# Fitting an antibody to an HPt domain

The target is a histidine-containing phosphotransfer (HPt) domain-containing protein from Marinomonas: MQDFDIVDYGNRLGNNKMLMTLVAKEFLTEGAGLVEQIMAQAAADDWNAVARTAHRIKGASAEVSGLAMSATAQQLEVVLEKQDIDAAKQVLEQLQKDYVALASALSNSAF

The starting binder is an antibody Fv: VH: QVQLVESGGGVVQPGGSLRLSCAASGFIFSLYEMHWVRQVPGKGLEWVAIITGRIGEPYYADSVQGRFTISRDNSKKTLFLRMNSLRAEDTAVYYCAKSLYHHAYFDYWGQGTLVTVSS VL: DIQMTQSPSTLSASVGDRVTITCRASQGIDDQLAWYQQKPGKAPKLLIYKADTLASGVPSRFSGSGSGTEFTLTITSLQPEDFATYYCQQDYDPLTFGQGTKVEIK

In silico complex, binder last:
Amino acid sequence: MQDFDIVDYGNRLGNNKMLMTLVAKEFLTEGAGLVEQIMAQAAADDWNAVARTAHRIKGASAEVSGLAMSATAQQLEVVLEKQDIDAAKQVLEQLQKDYVALASALSNSAF
Amino acid sequence: QVQLVESGGGVVQPGGSLRLSCAASGFIFSLYEMHWVRQVPGKGLEWVAIITGRIGEPYYADSVQGRFTISRDNSKKTLFLRMNSLRAEDTAVYYCAKSLYHHAYFDYWGQGTLVTVSS
Amino acid sequence: DIQMTQSPSTLSASVGDRVTITCRASQGIDDQLAWYQQKPGKAPKLLIYKADTLASGVPSRFSGSGSGTEFTLTITSLQPEDFATYYCQQDYDPLTFGQGTKVEIK
Repeated sequence: MQDFDIVDYGNRLGNNKMLMTLVAKEFLTEGAGLVEQIMAQAAADDWNAVARTAHRIKGASAEVSGLAMSATAQQLEVVLEKQDIDAAKQVLEQLQKDYVALASALSNSAF
Repeated sequence: QVQLVESGGGVVQPGGSLRLSCAASGFIFSLYEMHWVRQVPGKGLEWVAIITGRIGEPYYADSVQGRFTISRDNSKKTLFLRMNSLRAEDTAVYYCAKSLYHHAYFDYWGQGTLVTVSS
Repeated sequence: DIQMTQSPSTLSASVGDRVTITCRASQGIDDQLAWYQQKPGKAPKLLIYKADTLASGVPSRFSGSGSGTEFTLTITSLQPEDFATYYCQQDYDPLTFGQGTKVEIK
């Protein structure tokens, strides 16, 4: 699964350079906050909140064509629906890695 | 039915400040980038600023950068433009505009509000 | 900024005429061009986006064409309600309008 699909991203935003730059910048700010939030929720054992934040992360990462991160966020929703907390903790570790990779790819992209 | 209604225009001296508002209805406000576009009476259109829907990332035309601030309140479905250090060339009708989803083509505009900067 | 130059600045025409307005970009903008109609005292109305796609509710007598740097708006049979000013607009980087073309009754 790709970290960032720049072709799909261009198709989503009509290849509008201003919009692609601004939506990527919005994600870099929002995504950092969401990842911090979901980790704090997990540390507090608030798994209902983790599931709601995972749903938001899935949508936000998909909007910037962050396919790996979106898939991992969806996997987190699935394991939490099954109440598998040990799996959820492992998926959260992968989610952090996926964010770092997506953030790097977006920051290094020229639109 | 999409509706955009601007307010806050008026007469102000050079160097003065104004705050424009735009009340939005008929669409999911937080999904759309919102814009301000201005028009000198009897003349052409000039794009002023954009703000993104969720976090509110702004971007400005060079002519207003550093003097104008675009902002939004998604809970009140309201877009704002704070204009500082106004100049005579800022005299225009200011339009609030909604773009097509993730495009910068403006499918709905307000009626506009007139800002006059004169001494 | 990408400069958008329309021609002509003013055009006199009669009802039923075929009207052609051109818009030139100072650099290539692919198909990232929209056309707007504006009547006095009113906000602009979107007619065409992505060079050739008709906006919802716009009559089929309006059409757009072009790519790269040269674009055309055509009205195939001018109607009384079409006397207005027309603007092109690029959204390639970042966003600029042409100076307008006023279509007046002959």

The site spans a loop (G14, N15, N16), a hydrophobic helical patch (M18, L19, L22) and an acidic cluster (E26, E30, E63). Binder residues carry HC or LC for heavy or light chain, and unmarked residues are the target's. Numbering is sequential along each chain.

None of these antibodies has been made or tested, so all structures and outcomes are computed. Each round is compared with the reference, the best design so far.

## The CDR-H2 turn and CDR-L3

Round 1. Would you expect HC G53T with LC L95R to destabilise the complex?

Prediction: Yes, it is likely greatly destabilised. In the reference, HC G53 only grazes E26, as LC L95 does M18. The variant cannot be placed reliably on the target, so contacts cannot show which change is responsible.

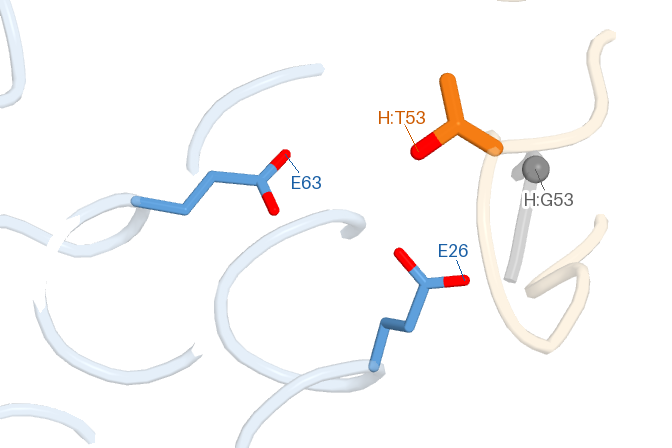
HC G53T is shown with E26 and E63, with the old side chain gray, the new one orange and target residues blue. Throughout, dashed lines are the polar contacts of just the one model drawn; the description keeps to bonds found in a majority of the models.

Round 2. Does HC G53A leave binding intact?

Prediction: Yes, essentially untouched. Alanine, like glycine, hardly reaches E26, while LC Q32 gains packing on N15. A methyl group seems tolerated here, but the reference stays.

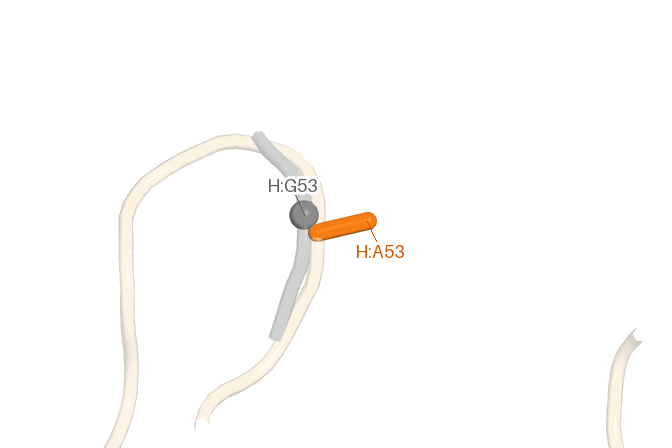
HC G53A is shown with no target residue close enough to draw.

## CDR-H3 and the target's loop

Round 3. Is the HC H103K variant going to bind the target worse?

Prediction: No, better. The histidine only brushes G14 and L19, whereas lysine packs against G14 and hydrogen-bonds to the R12 backbone. Its long, flexible side chain probably brings a donor within reach of that carbonyl. HC Y101 also gains a hydrogen bond to E63. This variant becomes the reference.

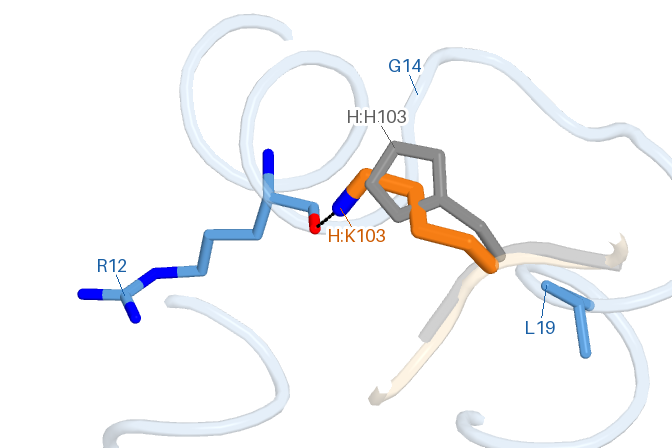
HC H103K is shown with R12, G14 and L19.

## Along the central helix

Round 4. Can HC I55V with LC P94T be regarded as beneficial for engaging the target?

Prediction: Yes, highly beneficial. HC V55 keeps isoleucine's backbone hydrogen bond to E26 and its packing on E26 and E30. LC T94 still rests against M18 and adds a backbone hydrogen bond to N16. Elsewhere, HC A104 settles against N16 and LC D93 bonds to the M18 backbone.

Replacing proline frees a backbone NH and may let the loop seat better, though neither change is tried alone. Both are carried forward.

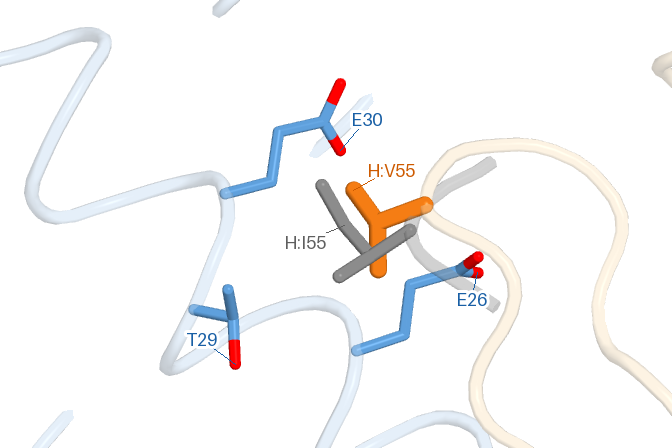
HC I55V is shown with E26, T29 and E30.

Round 5. Evaluate HC Y59W with LC D91N: better binder, worse binder, or equivalent?

Prediction: Worse binder. Tryptophan retains tyrosine's packing on M18 and L22 and also reaches T21, while LC N91 keeps the backbone bond to N16. LC L95 gains contact with M18, but HC A104 leaves N16. These contacts do not clearly explain the decline.

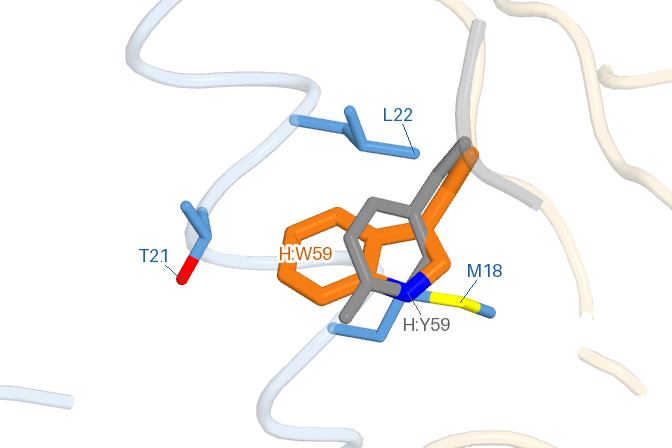
HC Y59W is shown with M18, T21 and L22.

## The acidic cluster

Round 6. Would HC T52S with HC R54S make the binder better?

Prediction: Probably not; it looks far worse. HC R54 forms salt bridges with E26, E30 and E63, whereas the short, neutral serine scarcely meets E26. HC S52 keeps the L22 contact and E26 hydrogen bond but stops packing on E26. HC V55, HC Y59 and HC K103 also lose packing. The missing charge pairs are a plausible cause, though the changes are not separated.

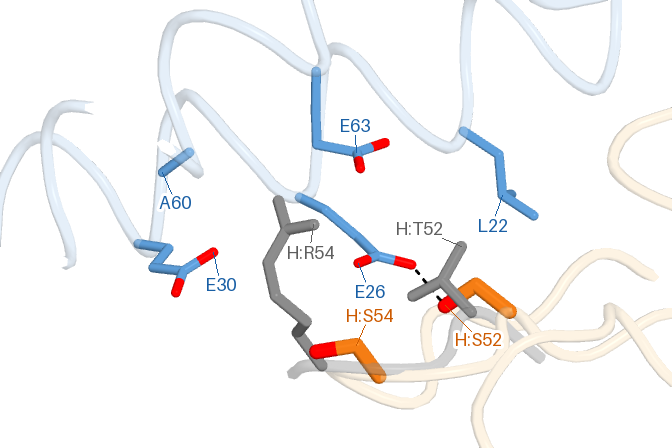
HC R54S and HC T52S are shown with L22, E26, E30, A60 and E63.

Round 7. Would you expect HC T52I with HC R54K to destabilise the complex?

Prediction: Yes, it is likely destabilised. Isoleucine packs against L22 and E26 but lacks threonine's hydroxyl and its bond to E26. Lysine keeps the positive charge yet makes none of the salt bridges, suggesting that arginine's reach and broad guanidinium group matter. Hydrogen bonds from HC E57 to T29 and HC H102 to E63 also disappear.

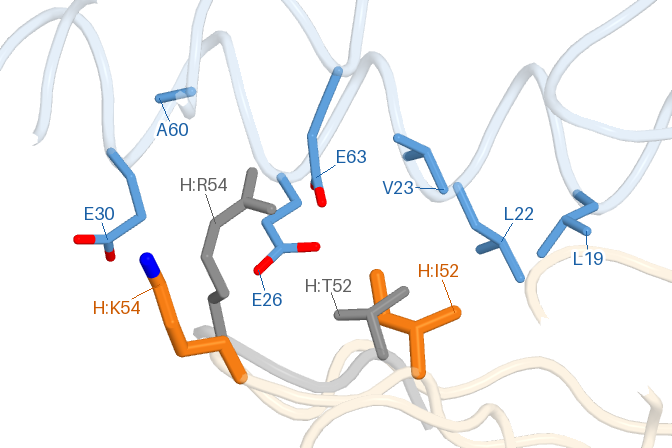
HC R54K and HC T52I are shown with L19, L22, V23, E26, E30, A60 and E63.

## The light-chain loops and the CDR-H2 flank

Round 8. Does LC Y92G with LC D93F leave binding intact?

Prediction: No, it impairs binding. LC Y92 lies against K17 and shares a backbone hydrogen bond with it; glycine loses both. LC F93 still packs on K17 and bonds to the M18 backbone, but LC T94 and HC A104 let go of N16. Glycine's flexibility may loosen the loop, although the phenylalanine could contribute.

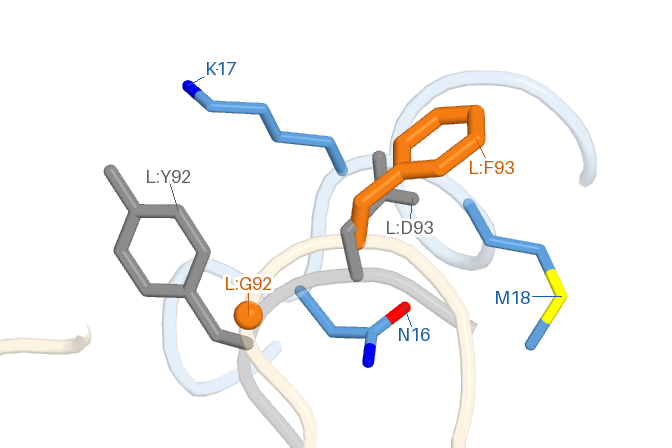
LC D93F and LC Y92G are shown with N16, K17 and M18.

Round 9. Is the HC E57S variant going to bind the target worse?

Prediction: No, about equally. Serine gives up the K25 salt bridge and T29 hydrogen bond, but stays against L22 and E26 and gains a hydrogen bond to E26. HC I50 and HC R54 lose some contact. The salt bridge appears dispensable, perhaps because glutamate also sits beside the like-charged E26. The reference keeps HC E57.

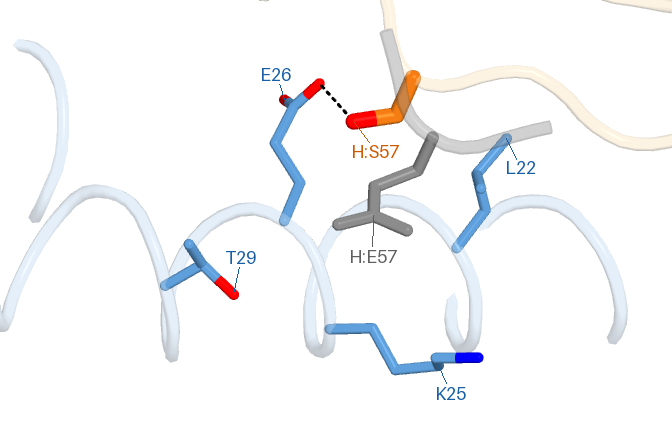
HC E57S is shown with L22, K25, E26 and T29.

Round 10. Can LC Q32Y be regarded as beneficial for engaging the target?

Prediction: No, it is detrimental. Glutamine hydrogen-bonds to the backbone of G14 and N15. Tyrosine packs against both and bonds to N15, but loses that hold on the backbone. HC K103 leaves G14 and HC A104 leaves N16, so a slim amide probably fits this loop better than a bulky ring.

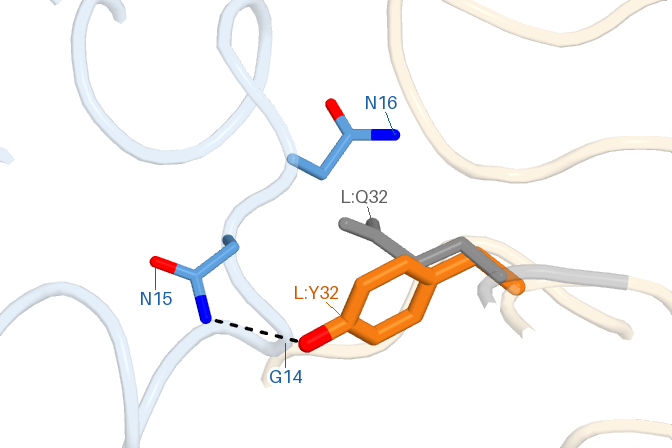
LC Q32Y is shown with G14, N15 and N16.

## Charged positions on the heavy chain

Round 11. Evaluate HC R54Q with HC E57N: better binder, worse binder, or equivalent?

Prediction: Much worse binder. Glutamine retains the backbone bond and packing at E26 but cannot form salt bridges. Asparagine keeps only the K25 packing, and HC V55 and HC A104 lose contacts. Since round 9 tolerates a neutral residue at HC 57, losing arginine is the likelier cause.

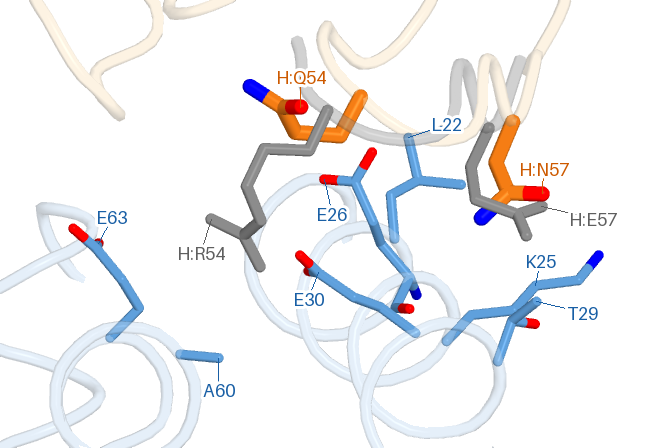
HC R54Q and HC E57N are shown with L22, K25, E26, T29, E30, A60 and E63.

Round 12. Would HC R54E with HC P58K make the binder better?

Prediction: Probably not; it looks far worse. Of arginine's contacts, HC E54 retains only the backbone bond to E26, and the acidic cluster presumably repels it. HC K58, like the proline, only skims L22, though it could alter the loop's shape. HC E57 loses its bond to T29.

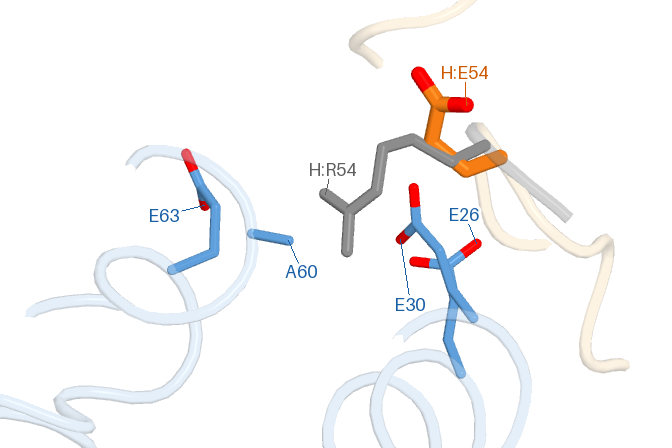
HC R54E is shown with E26, E30, A60 and E63.

Round 13. Would you expect HC E33V with HC E57I to destabilise the complex?

Prediction: No, it is likely stabilised. HC V33 keeps the L19 contact, now with a nonpolar side chain. HC I57 packs against K25 and E26, giving up the salt bridge and the L22 and T29 contacts. HC G56 gains a backbone bond to E26, and HC K103 adds packing on R12 and L13, while HC R54, HC Y101 and HC H102 lose some contact.

Removing negative charge beside a leucine and a glutamate plausibly helps, but the credit cannot be divided. Both changes enter the reference.

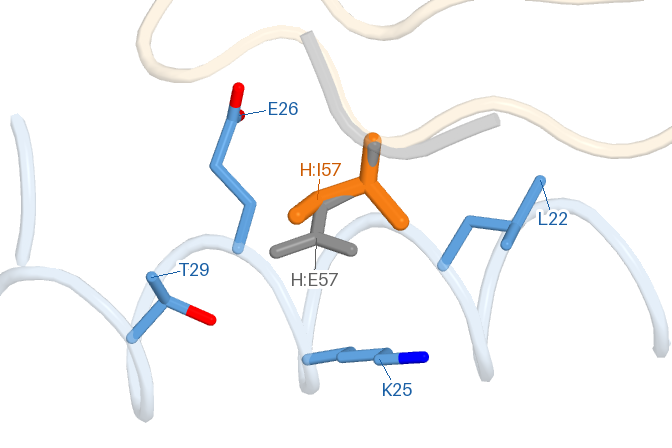
HC E57I is shown with L22, K25, E26 and T29.

## The hydrophobic patch and adjoining loop

Round 14. Does HC I50F with HC K103N leave binding intact?

Prediction: No, it severely impairs binding. In the reference, HC I50 sits against M18 and L22, and HC K103 lies along R12, L13 and G14. The variant yields no trustworthy bound structure, so crowding by phenylalanine and asparagine's shorter reach are only guesses.

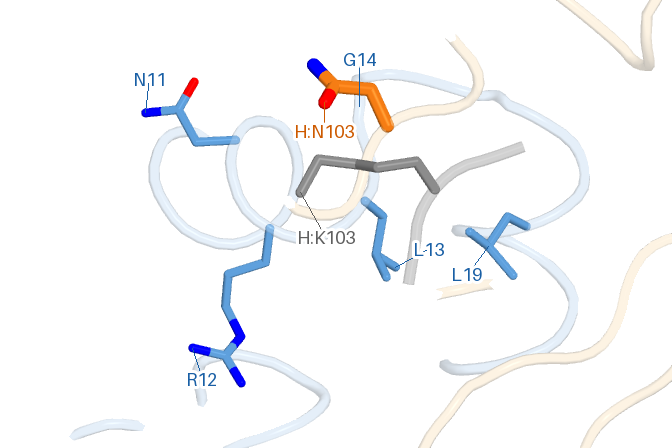
HC K103N is shown with N11, R12, L13, G14 and L19.

Round 15. Is the variant with LC D91Y and LC T94V going to bind the target worse?

Prediction: No, about equally. LC Y91 preserves the backbone bond to N16. LC V94 loses its own bond to N16 and most of its M18 contact, but LC D93 and LC L95 respectively take up those roles, which may compensate. Neither change is kept.

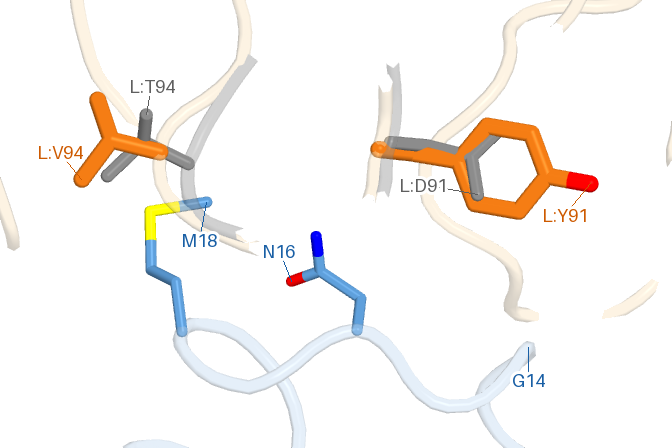
LC D91Y and LC T94V are shown with G14, N16 and M18.

## The whole interface

The best design comes from round 13 and carries HC E33V, HC I55V, HC E57I, HC H103K and LC P94T. Its interface is modelled with confidence, and it is predicted to bind far better than the start.

Its sequence is: VH: QVQLVESGGGVVQPGGSLRLSCAASGFIFSLYVMHWVRQVPGKGLEWVAIITGRVGIPYYADSVQGRFTISRDNSKKTLFLRMNSLRAEDTAVYYCAKSLYHKAYFDYWGQGTLVTVSS VL: DIQMTQSPSTLSASVGDRVTITCRASQGIDDQLAWYQQKPGKAPKLLIYKADTLASGVPSRFSGSGSGTEFTLTITSLQPEDFATYYCQQDYDTLTFGQGTKVEIK

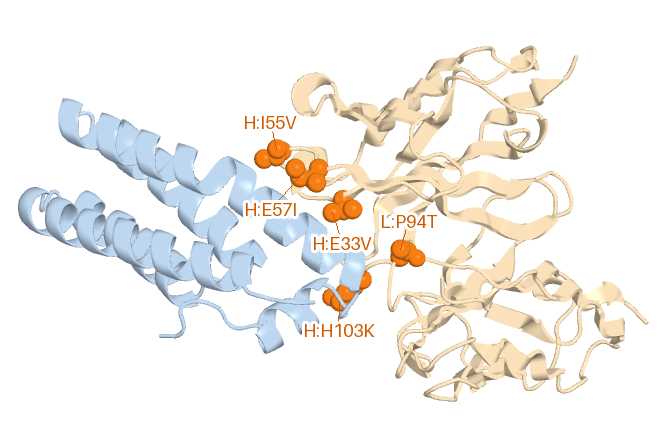
The final complex shows the target in pale blue and the binder in pale orange, with side chains that differ from the start as orange spheres.

At the acidic cluster, the predictions favor arginine at HC 54, supported by a hydroxyl at HC 52 and CDR-H2 backbone bonds to E26. Every variant replacing that arginine fares worse, even with lysine, although each carries a second change.

Along the helix, they favor nonpolar contact: HC W47, HC I50 and HC Y59 over the M18 and L22 patch, with HC V33 and HC I57 jointly preferred to glutamates.

Around the loop, they favor hydrogen bonds to the target's backbone from a long lysine at HC 103 and a slim glutamine at LC 32, alongside a CDR-L3 with tyrosine at LC 92 and probably no proline at LC 94. Above all, the models argue against a bulky ring at LC 32 and a neutral or acidic side chain at HC 54.